Side-chain swaps in a nanobody against a Clp protease N-terminal domain

The target was a Clp protease N-terminal domain-containing protein from Mycobacteriaceae, possibly one domain of a larger chain. Its site was a helical surface edged by loops. Every structure and outcome here was computed, and none was confirmed by experiment.

Target sequence: MFERFTDMGRRAVVISQQEARALAQKQIGPLHLLLGVLMAENGTAGPVLASLGVEPEGIRRAAVAKYGTDDVDDHELRRPGVADTEGHIPFAEETKKAMEHSLRESLGLDHTYIGTEHLVLGLLTDDSPEVGDVLAGLGAQPQAVRDAVLVRLGGDPAEP

Starting nanobody, numbered sequentially along the chain: QVQLVESGGGLVQAGGSLRLSCAASGIDSDFFMMAWYRQDPGKQRALVARIFILGFAIYDDSVKGRFTISRDNAKNTVHLQMNSLKPEDTAVYYCNAIVIQTLEEYWGQGTQVTVSS

Predicted complex (target, then binder):
Amino acid sequence: MFERFTDMGRRAVVISQQEARALAQKQIGPLHLLLGVLMAENGTAGPVLASLGVEPEGIRRAAVAKYGTDDVDDHELRRPGVADTEGHIPFAEETKKAMEHSLRESLGLDHTYIGTEHLVLGLLTDDSPEVGDVLAGLGAQPQAVRDAVLVRLGGDPAEP
Amino acid sequence: QVQLVESGGGLVQAGGSLRLSCAASGIDSDFFMMAWYRQDPGKQRALVARIFILGFAIYDDSVKGRFTISRDNAKNTVHLQMNSLKPEDTAVYYCNAIVIQTLEEYWGQGTQVTVSS
């Protein structure tokens, strides 16, 4: 039964919001969560992605291209003077689904935690091809990422 | 300020039912998990059931088929329908919430469930 995020799973989630905010984007999208997974460097999945040539800037460029920094609707809803509502950027529906899939991946592996490995597996679901398409465009085929993560899980203890 | 308020506990005969409720207020997020934990005397709190905002639910094996967790997102309320209660279900039950953006964790004050044989 799920009980906690690992420390690196937590860091990935925190970084995803930080990156969405830094890119002036209205929602935390799947690419922001992927970026958080990569930048949680002591996690299981980050080194796998890096070994396949995935770099943070490539994901950032994809997030800018895909989500846009010219989304006026989100800007107007987050006007100056509403600091309490600017404390959290909402998750996109696709990101919520990816995190739910991450829990299902953890349960399917008989794990009681969510780490960066589960987050990336949840992001690679067939229901949302966005992350897989970006990774493929960066030269990291989605199946190769999934396979490498699963191999790493077979040999590694829970990440910190 | 976040507050979780449990209700619905009490004394019930074995085989009976109870419905626990937990109302959450002050959560500044549209994405948080809610759960019920139990605590037996001298033990750590143990997860009974958890529900995500999208309705996916998980259960401890000991309660599968007897307990159902549900949530009303409009009211930020979570419920635990407890059917076919057994004396071993006797515990203090705590509502729990985790805000996903920050992973901040919040607890209610607990409600006693007592199942008499």
């Amino acid at each position: 039964m799920f009980e906690r995020f690992t420390d690196m799973g937590r860091r990935a989630v925190v970084i995803s919001q930080q990156e969405a905010r830094a890119l002036a984007q209205k929602q935390i999208g799947p690419l922001h969560l992927l970026l958080g997974v990569l930048m949680a460097e002591n996690g299981t999945a980050g080194p796998v992605l890096a070994s396949l040539g995935v770099e943070p800037e490539g994901i950032r460029r994809a997030a800018v291209a895909k989500y846009g920094t010219d989304d006026v609707d989100d800007h107007e809803l987050r006007r100056p003077g509403v600091a309490d509502t600017e404390g959290h950027i909402p998750f996109a529906e696709e990101t919520k689904k990816a995190m739910e899939h991450s829990l299902r991946e953890s349960l399917g592996l008989d794990h009681t935690y969510i780490g960066t490995e589960h987050l990336v597996l949840g992001l690679l679901t067939d229901d949302s091809p966005e992350v897989g398409d970006v990774l493929a465009g960066l030269g990291a085929q989605p199946q190769a990422v999934r396979d490498a993560v699963l191999v790493r899980l077979g040999g590694d203890p829970a990440e910190p | 300020q976040v507050q979780l308020v449990e209700s619905g506990g009490g004394l019930v005969q074995a085989g009976g039912s109870l419905r626990l409720s937990c109302a959450a207020s002050g959560i500044d997020s549209d994405f948080f998990m809610m759960a019920w934990y139990r605590q037996d005397p001298g033990k750590q709190r143990a997860l009974v059931a958890r529900i995500f905002i999208l309705g996916f639910a998980i259960y401890d094996d000991s309660v599968k088929g007897r307990f159902t967790i549900s949530r009303d997102n409009a009211k930020n309320t979570v419920h635990l329908q407890m059917n076919s209660l057994k004396p071993e279900d006797t515990a203090v039950y705590y509502c729990n919430a985790i805000v996903i953006q920050t992973l901040e964790e919040y607890w209610g004050q607990g409600t006693q469930v007592t199942v008499s044989s």

The site mixed the target's hydrophobic Phe5, Val13, Phe91, Met99 and Leu103 with its polar Gln17 and His88 and charged residues such as Lys96 and Glu100. Each trial was compared with the best design so far, called the baseline.

The first trial combined R50K, F52K and F56Y in CDR2 and ranked far worse. The binder's Arg50 had touched the target's Phe2, while its Phe52 and Phe56 lay against Glu100 and Leu103. The variant had no reliable pose. A charged lysine may suit the leucine surface poorly, but no swap could be blamed individually.

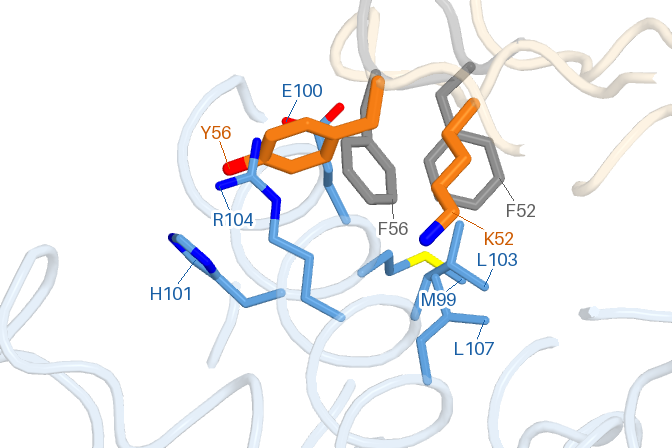
F52K and F56Y overlaid on the earlier pose near the target's Glu100, Leu103, Arg104 and Leu107, with old side chains gray, new ones orange and target residues blue. Throughout, dashed lines are the polar contacts of just the one model drawn; the text follows the consensus of the predictions, so the two can differ.

S29G, in CDR1, was predicted to improve binding greatly. Ser29 had only grazed the target's His88, and glycine made no lasting contact. The pose shifted, however: the binder's Phe32 met the target's Phe5 and Met99, and its Ile53 reached Lys96, while its Phe31 left Phe91 and Met99. Glycine's backbone freedom may have let the loop settle differently. This became the baseline.

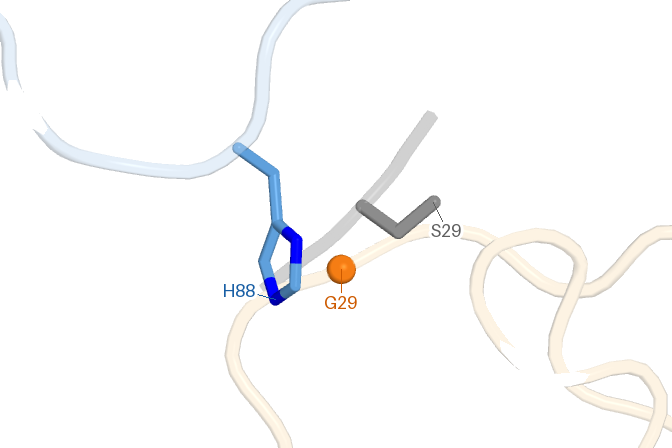
S29G beside the target's His88.

With F52L, L54S and Q101I together, the modelled interface deteriorated sharply. Phe52 had covered the target's Leu103, Leu54 had rested on Lys96, Lys97 and Glu100, and CDR3's Gln101 had contacted Gln17, His88 and Phe91. No dependable pose remained, possibly because both loops were disturbed at once.

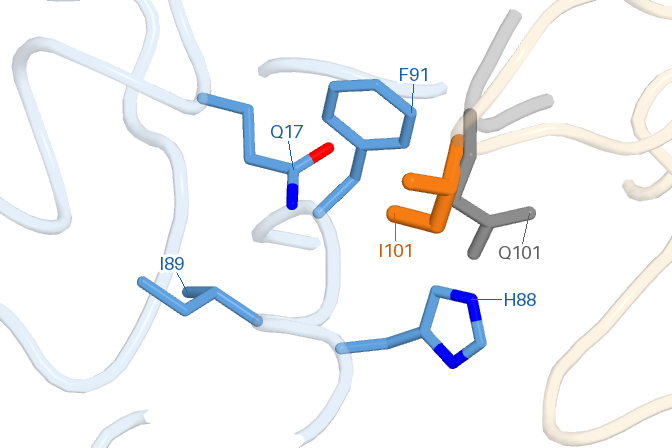
Q101I near the target's Gln17, His88 and Phe91.

The combination of I53L, I100G and Q101I was a far poorer predicted binder. Ile53 had leaned on the target's Lys96, and CDR3's Ile100 on Phe91 and Met99. Glycine offers no side chain to that hydrophobic pair, a plausible cause, although the uncertain pose and accompanying swaps left this unproven.

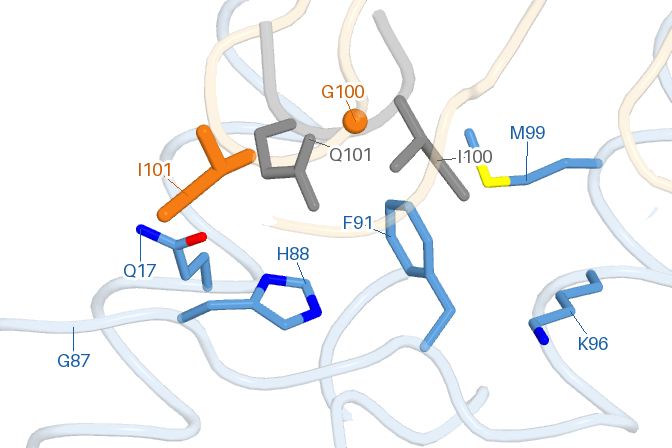
Q101I and I100G near the target's Gln17, His88, Phe91 and Met99.

R50M, F56Y and Q101I together ranked about level with the baseline. Met50 lay more fully against the target's Phe2, and Tyr56 touched Glu100 and Leu103 where Phe56 had touched Arg104. Ile101 kept the packing against Gln17, His88 and Phe91 without the former backbone hydrogen bond to Gln17. F56Y and Q101I were thus tolerable in this company, but nothing was carried forward.

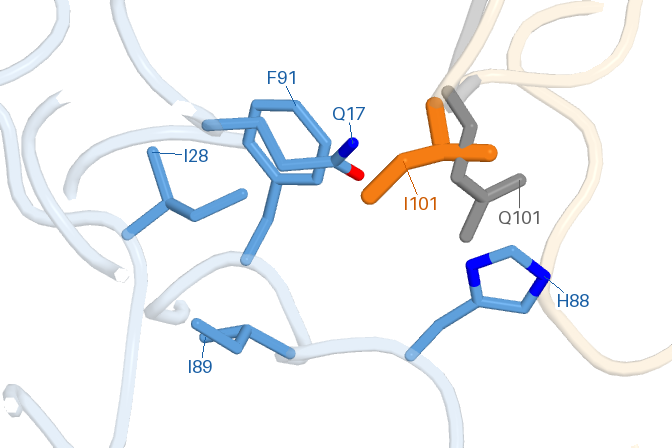
Q101I among the target's Gln17, Ile28, His88 and Phe91.

I100R alone was expected to reduce affinity severely. It put a long, charged side chain where isoleucine had met the target's Phe91 and Met99, and the model could no longer place the binder with confidence. Burying a charge there, close to the target's Lys96, was probably costly.

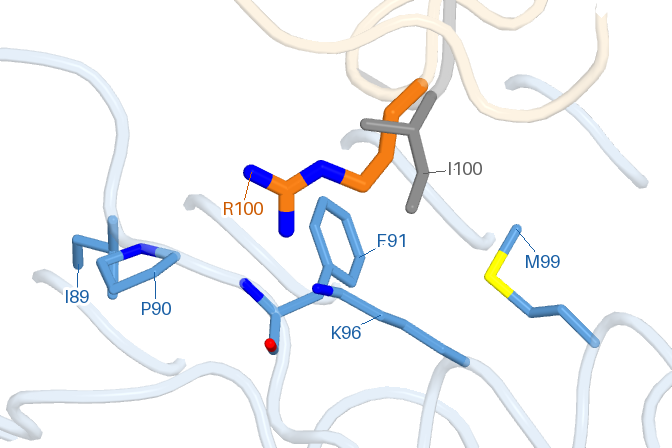
I100R overlaid on the earlier pose near the target's Phe91, Lys96 and Met99.

I100V also ranked far worse. Valine keeps isoleucine's branching and hydrophobicity and is just one carbon shorter, yet it too gave no trustworthy pose. The patch formed by the target's Phe91 and Met99 apparently demanded a close fit as well as a nonpolar partner.

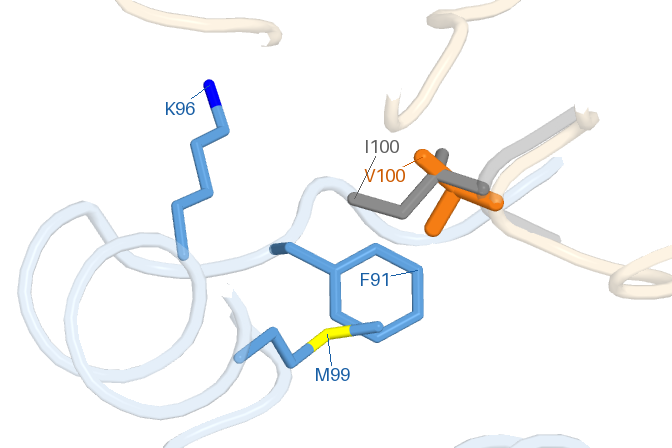
I100V overlaid on the earlier pose beside the target's Phe91, Lys96 and Met99.

L54A, I100A and L103S together were predicted to impair binding heavily. They trimmed Leu54 beside the target's Lys96 and Lys97, Ile100 beside Phe91 and Met99, and the binder's Leu103 beside Phe5, Arg10 and Val13. The pose was again unresolved. Given the valine result, shortening Ile100 might have been enough by itself.

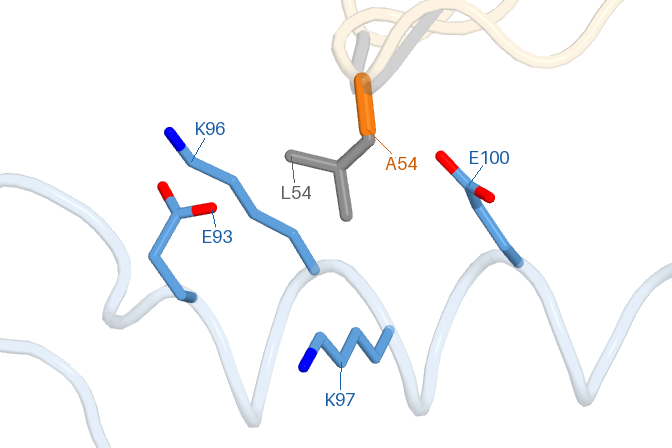
L54A overlaid on the earlier pose near the target's Glu93, Lys96, Lys97 and Glu100.

R50N, in CDR2, was expected to enhance affinity. Both arginine and asparagine merely brushed the target's Phe2. Elsewhere, the binder's Phe32 gained Phe2 and Ile114, its Leu47 reached Met1, and its Met33 left Phe2. Similar Phe32 contacts had brought no advantage in the trial containing R50M, so the contacts did not clearly explain the gain. R50N joined S29G in the baseline.

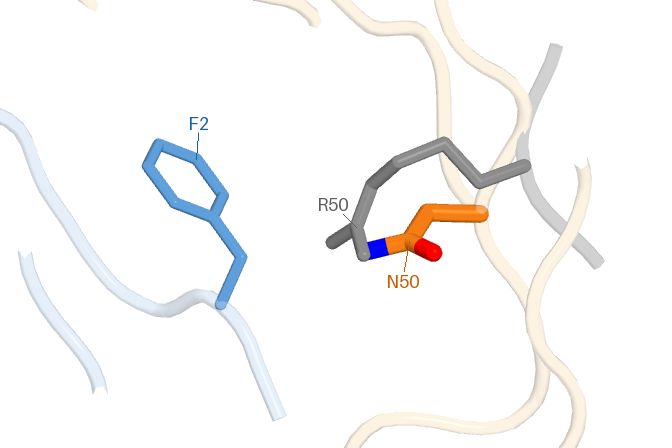
R50N next to the target's Phe2.

With D30E, F56S and E104R, the modelled interface improved. In CDR1, Glu30 only skimmed the target's Lys96, with which Asp30 had formed a salt bridge. Ser56 traded phenylalanine's contact with the target's Leu103 for a hydrogen bond to Glu100, and CDR3's new Arg104 lightly touched Arg10, where glutamate had made no stable contact.

The pose also shifted. The binder's Asp28 hydrogen-bonded to His88, and its Phe32 and Phe52 met Glu100, while the recently gained contacts with Met1, Phe2 and Ile114 disappeared. A hydroxyl is a natural partner for a carboxylate, but the credit could not be divided among the swaps. All three entered the baseline.

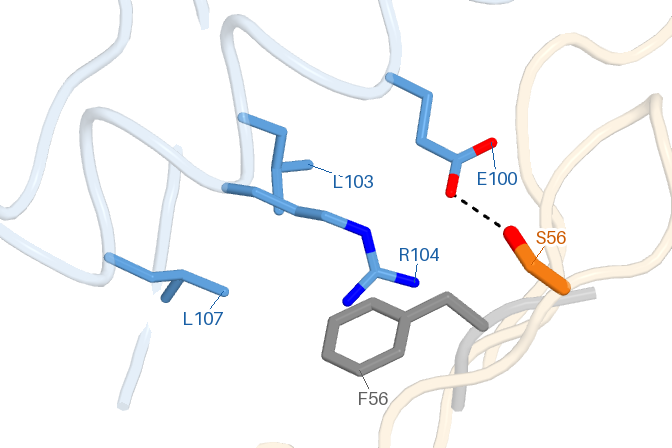
F56S near the target's Glu100, Leu103, Arg104 and Leu107.

F52A was a poorer predicted binder. The phenyl ring had spanned the target's Glu100 and Leu103, whereas alanine reached only Glu100. The binder's Ser56 also lost its hydrogen bond, and new contacts from its Glu30 and Leu54 did not compensate. The ring probably both covered the target's leucine and supported neighbouring contacts.

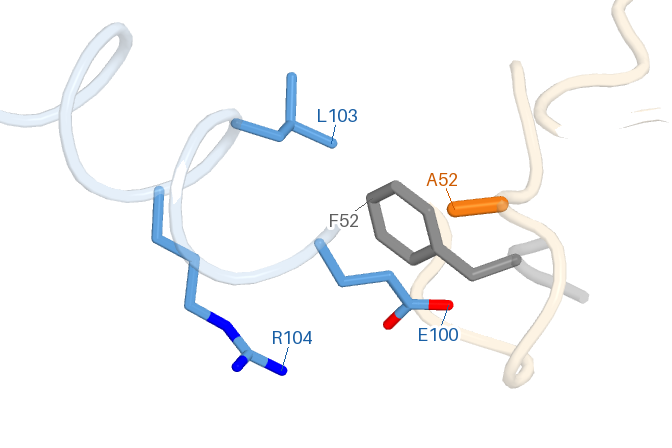
F52A facing the target's Glu100, Leu103 and Arg104.

L54Y was predicted to impair binding. Leucine had lain along the target's Glu93, Lys96 and Lys97, whose side chains have nonpolar stems beneath their charged tips. Tyrosine lost Lys97, and the binder's Ile53 left Lys96, its Asp28 left His88 and its Gln101 left Phe91. Despite new polar contacts elsewhere, the bulkier ring seemed to fit less well.

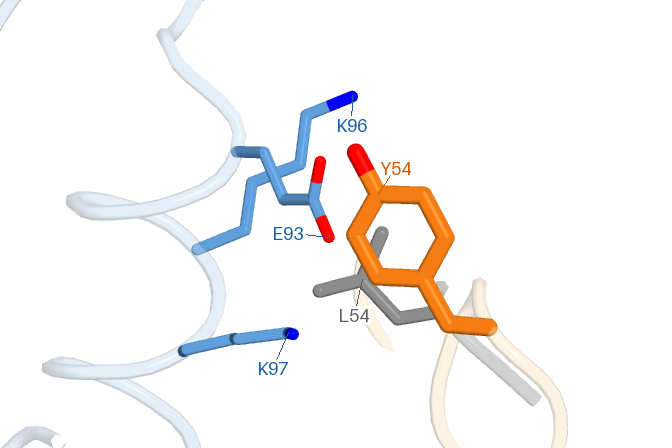
L54Y against the target's Glu93, Lys96 and Lys97.

Q101N left predicted binding essentially unchanged. The shorter amide kept the backbone hydrogen bond to the target's Gln17 and added another hydrogen bond to that residue, but gave up the packing against Gln17, His88 and Phe91. These effects may have cancelled, and the baseline kept glutamine.

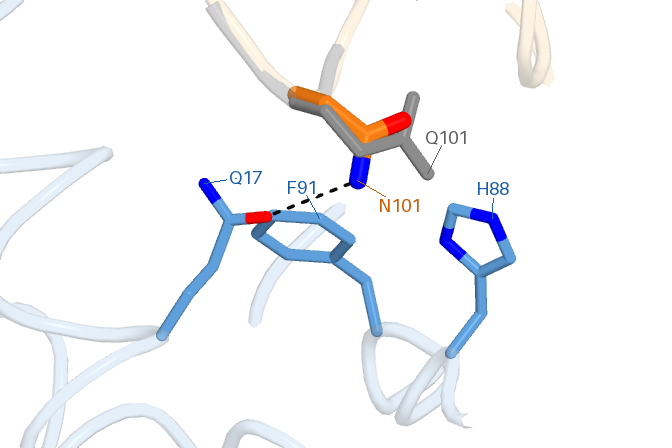
Q101N near the target's Gln17, His88 and Phe91.

L54P ranked worse. Proline made only glancing contact with the target's Glu93, Lys96 and Glu100, and the binder's Ile53 and Asp28 again lost their packing partners. With both a larger and a more compact residue faring worse, leucine's shape appeared to matter, though proline may also have constrained the loop.

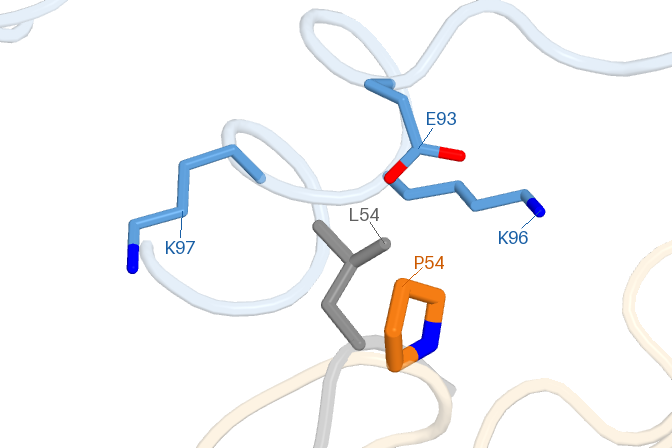
L54P beside the target's Glu93, Lys96 and Lys97.

F52Y, I53Q and L103V together were expected to reduce affinity greatly. Tyr52 and Gln53 kept their predecessors' partners, while Val103 held the target's Phe5, Arg10 and Val13 but no longer reached Met99. The binder's Leu54 also lost Lys96, and its Gln101 stopped packing against Gln17. Reduced hydrophobic coverage was a possible cause, but no swap was isolated.

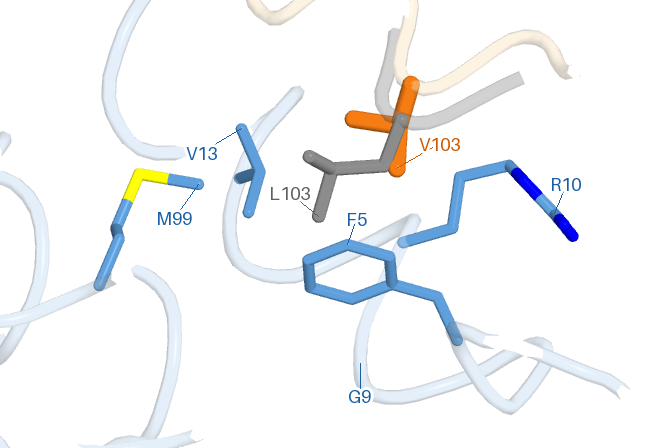
L103V among the target's Phe5, Arg10, Val13 and Met99.

The best design overall carried S29G, D30E, R50N, F56S and E104R. It ranked far better than the start and had a confidently predicted interface.

Final nanobody: QVQLVESGGGLVQAGGSLRLSCAASGIDGEFFMMAWYRQDPGKQRALVANIFILGSAIYDDSVKGRFTISRDNAKNTVHLQMNSLKPEDTAVYYCNAIVIQTLREYWGQGTQVTVSS

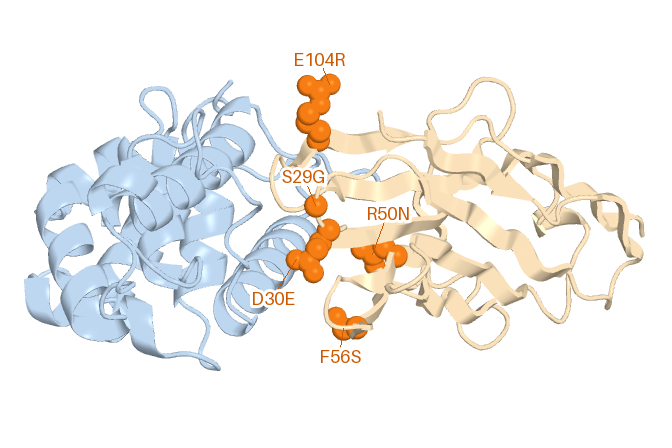
The final complex, with the target pale blue, the binder pale orange and side chains that differ from the start as orange spheres.

The predictions favored hydrophobic side chains of well-matched size at the heart of the interface. The clearest cases were the binder's Ile100 on the target's Phe91 and Met99, its Phe52 across Glu100 and Leu103, and its Leu54 along Glu93, Lys96 and Lys97. The binder's Phe32 and Leu103 also covered Phe5 and Met99, though neither was swapped alone.

Around this core, the favored design paired the binder's Asp28 with the target's His88, its Ser56 with Glu100 and its Glu105 with Arg4. Glycine was preferred to serine at binder position 29 and asparagine to arginine at 50, while 101 tolerated some variety. The predictions argued against shortening or charging Ile100, stripping the ring from Phe52, or putting tyrosine or proline at 54. Restoring the salt bridge from the binder's Glu30 to Lys96 was no remedy, since every variant that regained it still ranked worse.